The target is a BadM/Rrf2 family transcriptional regulator from Melioribacter.

Target sequence: MLLNSKIRYGIKALFFLTEAGENVMFTAAEISERLNVPKEFISKIMQSLTYEGILSSKKGKGGGFFLAVNPSELSFERVFKVLGYDENISECIFDMKDACKRNTCPFCNDWKSFLLEFNETLRNYSIKGNEINK

The starting design is a 70-residue minibinder with two helices: MSFRRLIRNFIRELEEYIEFFASLASSSSSSEERNERRERFFRAMIRRLRRLARIVRRRFRRLEREEEEQ

Structure prediction before any mutation:
């Protein structure tokens, strides 16, 4: 489970906010319409991102959610972790602890190798695609 | 759940990730420089996922042949 639904739609929402400009605010309802996602689902995502300091919100008429950080400094890792990603997945690649023979499965090493590279990439790149850590 | 079904589901999941990253790489961004950086990032991720999928498929086919040939 590399990409759960929260991660998928959270990334789409952040890209939408980034593309719209740094001074533009959107309500959960507007993002729900644009992404074709249930409002309650996207609202929880926006609240999680706000609680962790990635977004901010302004109440009242003309309010909404907006980026609270510089997106060129916002790593994919930070976004993924806020949305439930656990980089320390060291179990079977099928997420089934006892249904698969551990240490004898020919796929586990390839999966672990991929995850190491994937996690390093998440750490080193911003949501704008630029490298952060050199 | 059978091991074969688990591997097929995993391959399908990898293909879904590839499609998701492809959709992000082709988004209607207005900035040319921003598009290039994101596109390079997602294309690199897609290449890694495709490589993993090929390895998994090849090993899965090998296991199926060995089970049928005994």
């Amino acid at each position: 489970m590399l990409l759960n639904s929260k991660i998928r739609y959270g990334i789409k929402a952040l890209f939408f906010l980034t593309e719209a400009g740094e001074n533009v605010m959107f309500t959960a309802a507007e993002i729900s319409e644009r992404l074709n996602v249930p409002k309650e689902f996207i609202s929880k995502i926006m609240q999680s991102l706000t609680y962790e300091g990635i977004l901010s919100s302004k109440k009242g008429k003309g309010g909404g959610f907006f980026l609270a950080v510089n997106p060129s400094e916002l790593s994919f890792e930070r976004v993924f972790k806020v949305l439930g990603y656990d980089e320390n997945i060291s179990e079977c690649i099928f997420d089934m602890k006892d249904a698969c023979k551990r240490n004898t499965c020919p796929f586990c090493n390839d999966w672990k190798s991929f995850l190491l590279e994937f996690n390093e990439t998440l750490r080193n790149y911003s949501i704008k695609g630029n490298e952060i850590n050199k | 759940m059978s091991f074969r079904r688990l591997i097929r589901n995993f391959i399908r999941e990898l293909e879904e990730y590839i499609e998701f990253f492809a959709s992000l790489a082709s988004s209607s961004s207005s900035s040319e420089e921003r598009n290039e950086r994101r596109e390079r990032f997602f294309r690199a991720m897609i290449r890694r996922l495709r490589r993993l999928a090929r390895i998994v498929r090849r090993r899965f086919r090998r296991l199926e042949r060995e089970e049928e040939e005994q």

The target's site runs from Leu3, Arg8, Phe15 and Glu19 near the N-terminus to a helix bearing Phe107, Asp110 and Phe114, and includes neighbouring loops. Nothing here is measured; structures and outcomes alike are computed predictions. Each mutant carries substitutions in the template, the best binder so far.

Q: Could isoleucine in place of Glu16 and tryptophan in place of Tyr17 weaken the interaction?

A: Yes, they are predicted to weaken it, so the template stays. On the binder's first helix, Tyr17 hydrogen-bonds to the backbone of target Leu2. Tryptophan still touches target Leu3 but loses that bond. Position 16 only grazes the target either way, which points to tryptophan without proving it responsible.

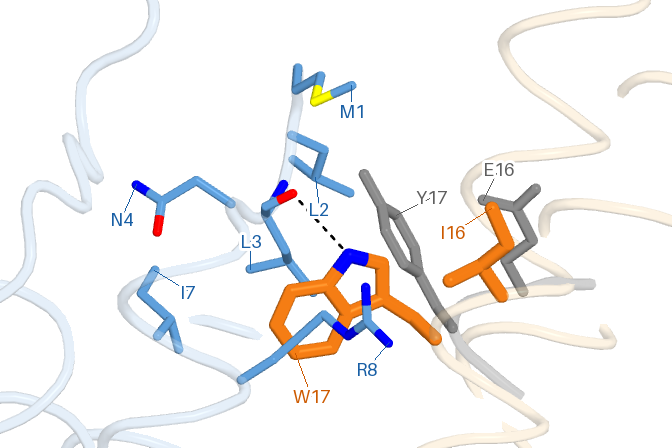
Tryptophan in place of Tyr17 and isoleucine in place of Glu16 near target Leu2, Leu3 and Arg8, with old side chains gray, new ones orange and target residues blue. Dashes in these pictures mark polar contacts in a single prediction; some don't hold up in repeat predictions, and the text doesn't count them.

Q: Does glutamate in place of Leu63 improve complementarity at the interface?

A: No, predicted binding worsens. Leu63, late in the binder's second helix, rests against target Phe107, whereas glutamate merely brushes target Pro106. A carboxylate is probably a poor cover for this nonpolar patch.

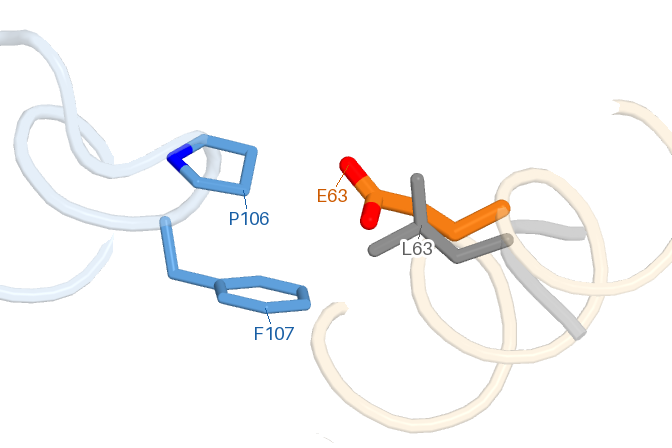
Glutamate in place of Leu63, beside target Pro106 and Phe107.

Q: Is binding better with aspartate in place of Arg34 and threonine in place of Arg48, or not?

A: Not better; it is predicted to be worse. On the second helix, Asp34 gains a salt bridge to target Lys128, while position 48 trades a hydrogen bond with target Thr121 for one with Glu117. These contacts do not readily explain the decline.

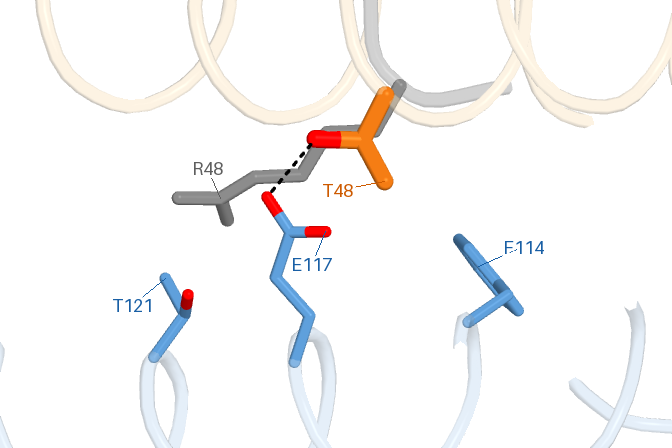
Threonine in place of Arg48, beside target Phe114, Glu117 and Thr121.

Q: Is binding worse or better with valine in place of Phe21 and tryptophan in place of Arg34?

A: Far worse, by prediction. Tryptophan spreads over target Phe15, Thr18 and Ile127 and hydrogen-bonds to Glu19. However, the smaller valine loses hold of target Leu3, and binder Tyr17 loses its backbone bond. Those losses may outweigh the new contacts, though neither substitution is tested alone.

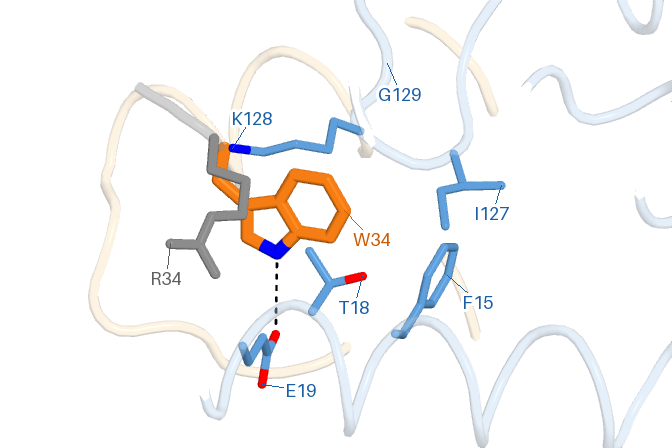
Tryptophan in place of Arg34, beside target Phe15, Glu19 and Lys128.

Q: Could tryptophan in place of Tyr17, alanine in place of Arg37 and tyrosine in place of Arg59 weaken the interaction?

A: Yes, weaker binding is expected. Tryptophan again misses the backbone of target Leu2, and alanine no longer reaches target Asn130. Tyr59 stays against target Phe107 but gives up arginine's salt bridge to target Asp110 and hydrogen bond to the Pro106 backbone. Any of these could contribute.

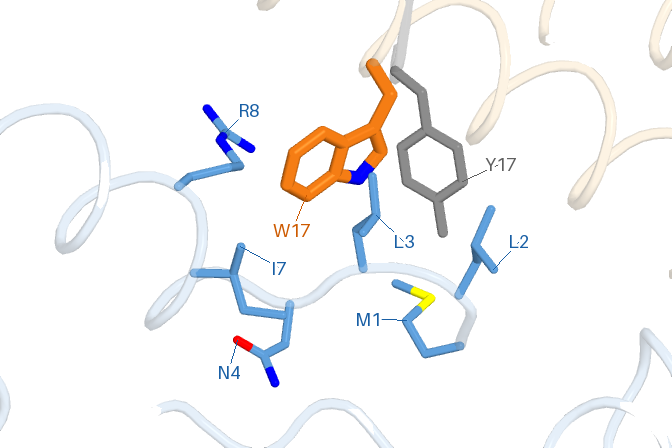
Tryptophan in place of Tyr17, beside target Leu3, Ile7 and Arg8.

Q: Do valine in place of Ile7, glycine in place of Glu16 and tyrosine in place of Leu24 improve complementarity?

A: No, predicted binding is about unchanged, and the template stays. Valine preserves the contacts with target Phe94 and Phe107, and Glu16 has little contact to lose. Tyrosine leaves target Lys12 but still covers Phe15.

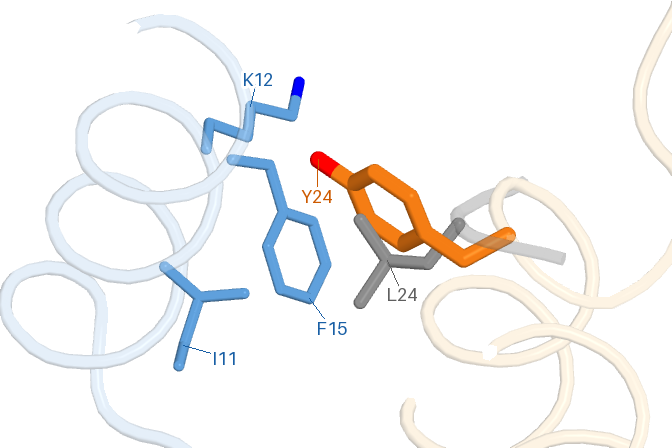
Tyrosine in place of Leu24, beside target Ile11, Lys12 and Phe15.

Q: Is binding better with tyrosine in place of Arg38, or not?

A: No, it is modelled as worse. This second-helix position still touches target Phe15 and hydrogen-bonds to the Ile127 backbone, but neutral tyrosine cannot replace the salt bridge to target Glu19. The charge probably matters, although binder Phe42 and Arg48 also lose contacts.

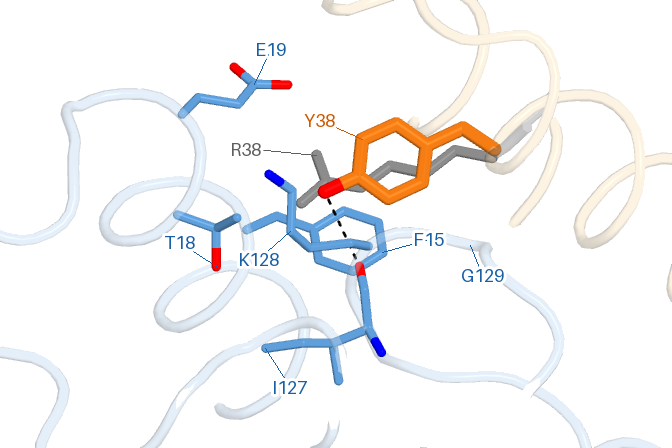
Tyrosine in place of Arg38, beside target Phe15, Glu19 and Ile127.

Q: Is binding worse or better with alanine in place of Val56?

A: Worse, in the prediction. Alanine still touches target Phe107, but further along the second helix Leu63 loses that ring and Arg59 loses its salt bridge to target Asp110. Valine's bulk may keep this stretch seated.

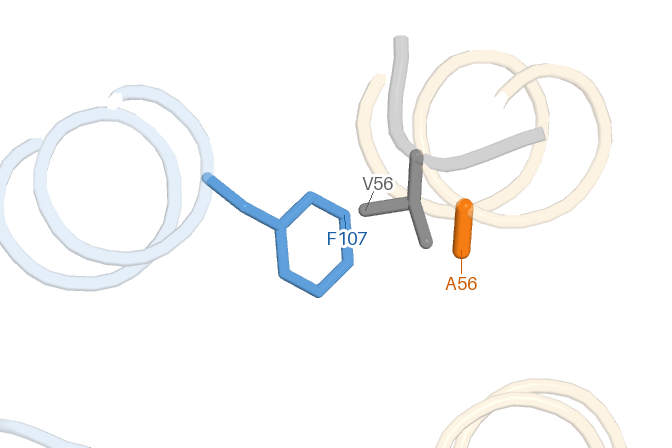
Alanine in place of Val56, beside target Phe107.

Q: Could asparagine in place of Leu52 weaken the interaction?

A: Yes, it is predicted to weaken it greatly. Leu52, midway along the second helix, nestles against target Asp110, Trp111 and Phe114. The mutant cannot be placed reliably, so its contacts are unknown. Burying a polar amide against those aromatic rings is presumably costly.

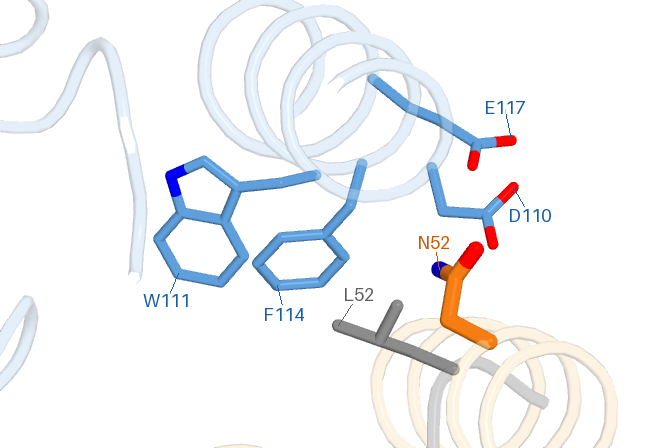
Asparagine in place of Leu52, with target Asp110, Trp111 and Phe114.

Q: Does serine in place of Leu24 improve complementarity?

A: No, predicted binding worsens sharply, and how the mutant sits is uncertain. On the first helix, Leu24 lies against target Lys12 and Phe15. Since tyrosine is tolerated here, the likely need is a sizeable nonpolar surface, which serine lacks.

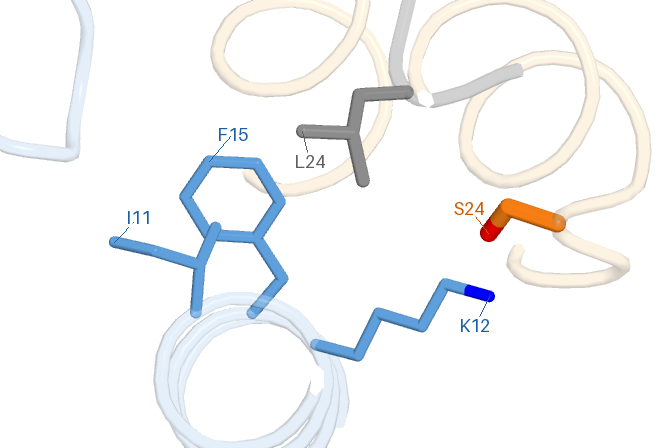
Serine in place of Leu24, overlaid on the template's pose beside target Lys12 and Phe15.

Q: Is binding better with aspartate in place of Tyr17, or not?

A: Better, by prediction, and this mutant becomes the template. Aspartate keeps the hydrogen bond to the backbone of target Leu2 and the contact with Leu3, and adds a salt bridge to target Arg8. Matching that charge seems more useful here than a large ring.

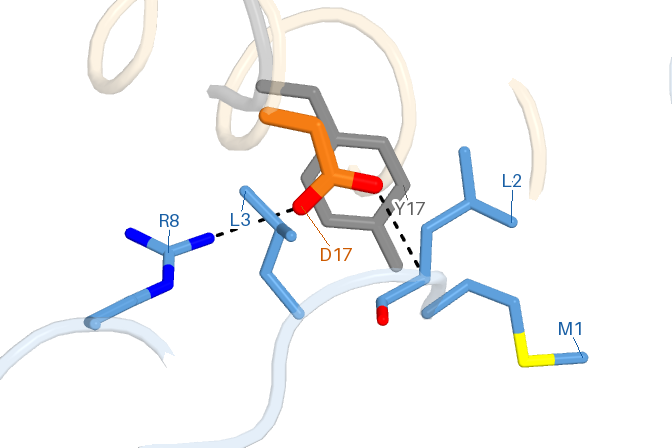
Aspartate in place of Tyr17, beside target Leu2, Leu3 and Arg8.

Q: Is binding worse or better with leucine in place of Phe10 and lysine in place of Arg59?

A: Neither; predicted binding is similar, and the template stays. On the first helix, leucine keeps target Ile93 and Phe94 while exchanging Trp111 for Met1. Lysine preserves the positive charge and the salt bridge to target Asp110. Binder Asp17 loses its backbone bond without evident net cost.

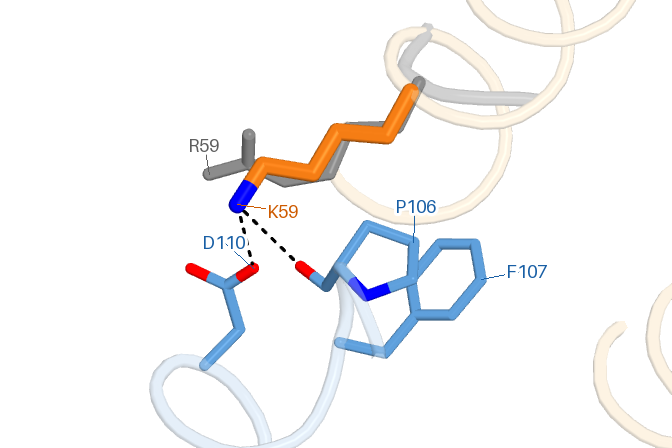
Lysine in place of Arg59, beside target Pro106, Phe107 and Asp110.

Q: Could aspartate in place of Arg34 and tyrosine in place of Arg37 weaken the interaction?

A: Unlikely; they are predicted to strengthen it, and both enter the template. Early in the second helix, Arg37 touches target Gly129 and Asn130. Tyrosine lies more broadly along that loop, against Tyr125, Lys128 and Gly129, and hydrogen-bonds to target Ser126. Asp34 also settles against target Lys128. The ring's fit plausibly helps, but its share is not isolated.

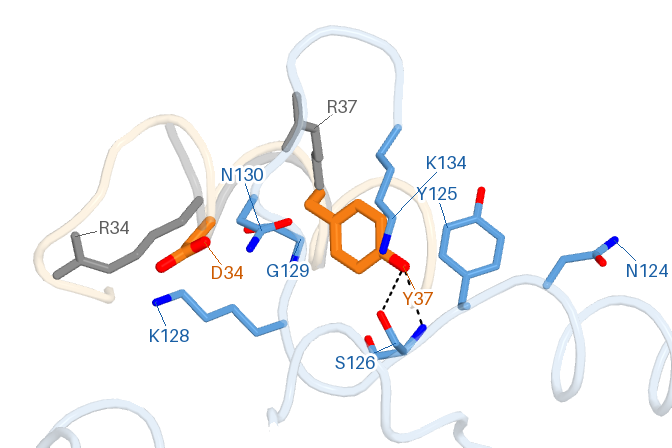
Tyrosine in place of Arg37 and aspartate in place of Arg34, beside target Tyr125, Ser126 and Lys128.

Q: Do valine in place of Ile7, isoleucine in place of Arg48 and lysine in place of Arg59 improve complementarity?

A: Yes, predicted binding improves, and all three join the template. Val7 and Lys59 reproduce the old contacts. Ile48 gives up a salt bridge to target Glu117 but still touches it and Phe114. A compact hydrocarbon may suit that aromatic neighbour better than arginine or polar threonine, though the gain belongs to the trio.

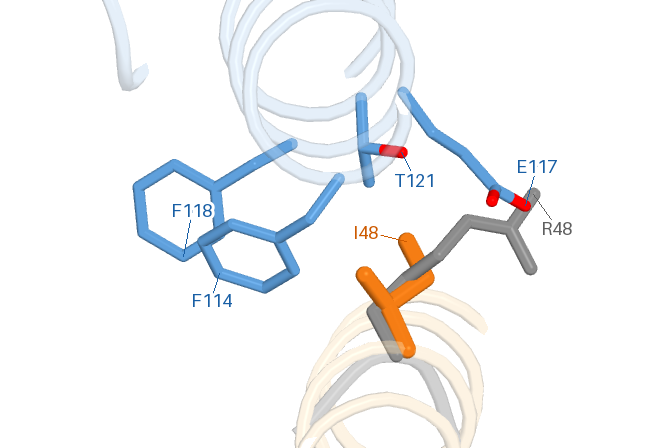
Isoleucine in place of Arg48, beside target Phe114 and Glu117.

Q: Is binding better with glutamate in place of Leu6, serine in place of Glu16 and tyrosine in place of Phe20, or not?

A: Not better; it is computed to be about the same, so none is kept. Ser16 and Tyr20 hydrogen-bond to target Arg8, and Glu6 to the backbone of target Asp95. Lost contacts with target Met96, Ile11 and Lys12, plus repulsion between Glu6 and Asp95, may offset those bonds.

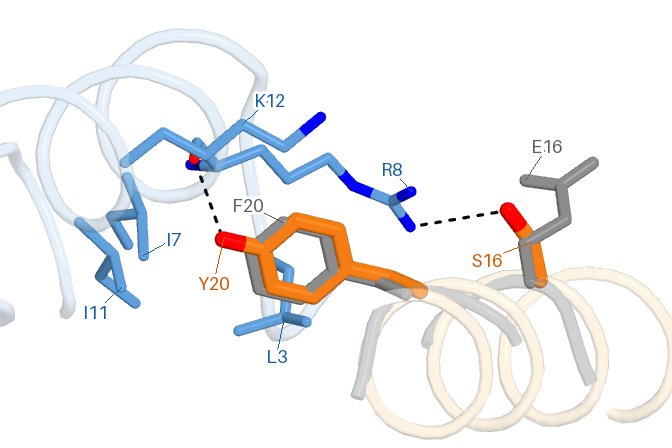
Tyrosine in place of Phe20 and serine in place of Glu16, beside target Leu3, Arg8 and Ile11.

Q: Is binding worse or better with only tyrosine in place of Phe20?

A: Neither; predicted binding is about unchanged, and the template stays. The ring remains against target Leu3, Arg8 and Ile11, gaining a hydrogen bond to the Arg8 backbone but losing Lys12, apparently an even trade.

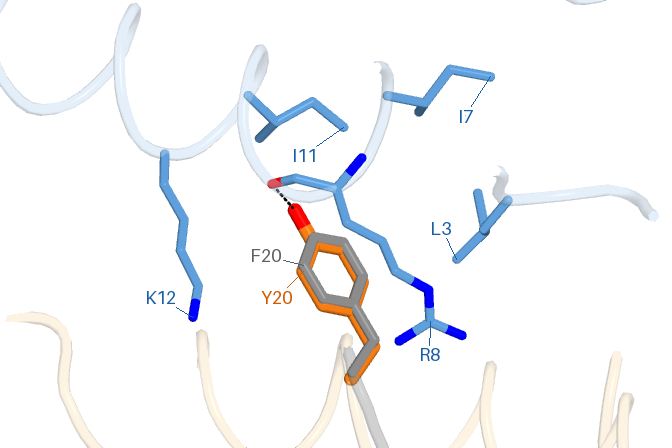
Tyrosine in place of Phe20, beside target Arg8, Ile11 and Lys12.

The best design overall carries Val7, Asp17, Asp34, Tyr37, Ile48 and Lys59, and is predicted to bind far better than the start, with a confidently modelled interface.

Final sequence: MSFRRLVRNFIRELEEDIEFFASLASSSSSSEEDNEYRERFFRAMIRILRRLARIVRRKFRRLEREEEEQ

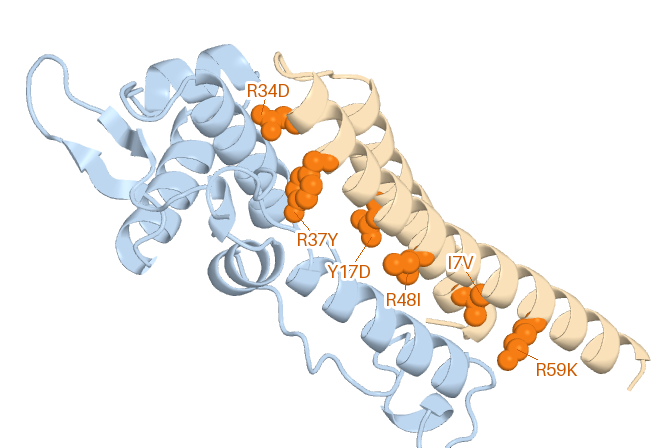
The final complex, with the target pale blue, the binder pale orange and side chains that differ from the start as orange spheres.

The predictions favor a binder with a substantial nonpolar face: Leu52 against target Trp111 and Phe114, Val56 and Leu63 at the target's Pro106 and Phe107 patch, and a bulky residue at 24 near target Lys12. Around that face they favor matched charges, with Asp17 for target Arg8, Arg38 for target Glu19, and lysine or arginine at 59 for target Asp110. In the combinations tried, they also favor Tyr37 with Asp34 along the target's C-terminal loop, and Ile48 beside target Phe114. Conservative substitutions appear tolerated at binder positions 7, 10 and 20.

The predictions argue most strongly against small polar residues at binder positions 24 and 52. They also disfavor shrinking Val56, putting an acid at 63 or replacing Arg38 with a neutral ring, and, less certainly, tryptophan at 17 or 34 and valine at 21.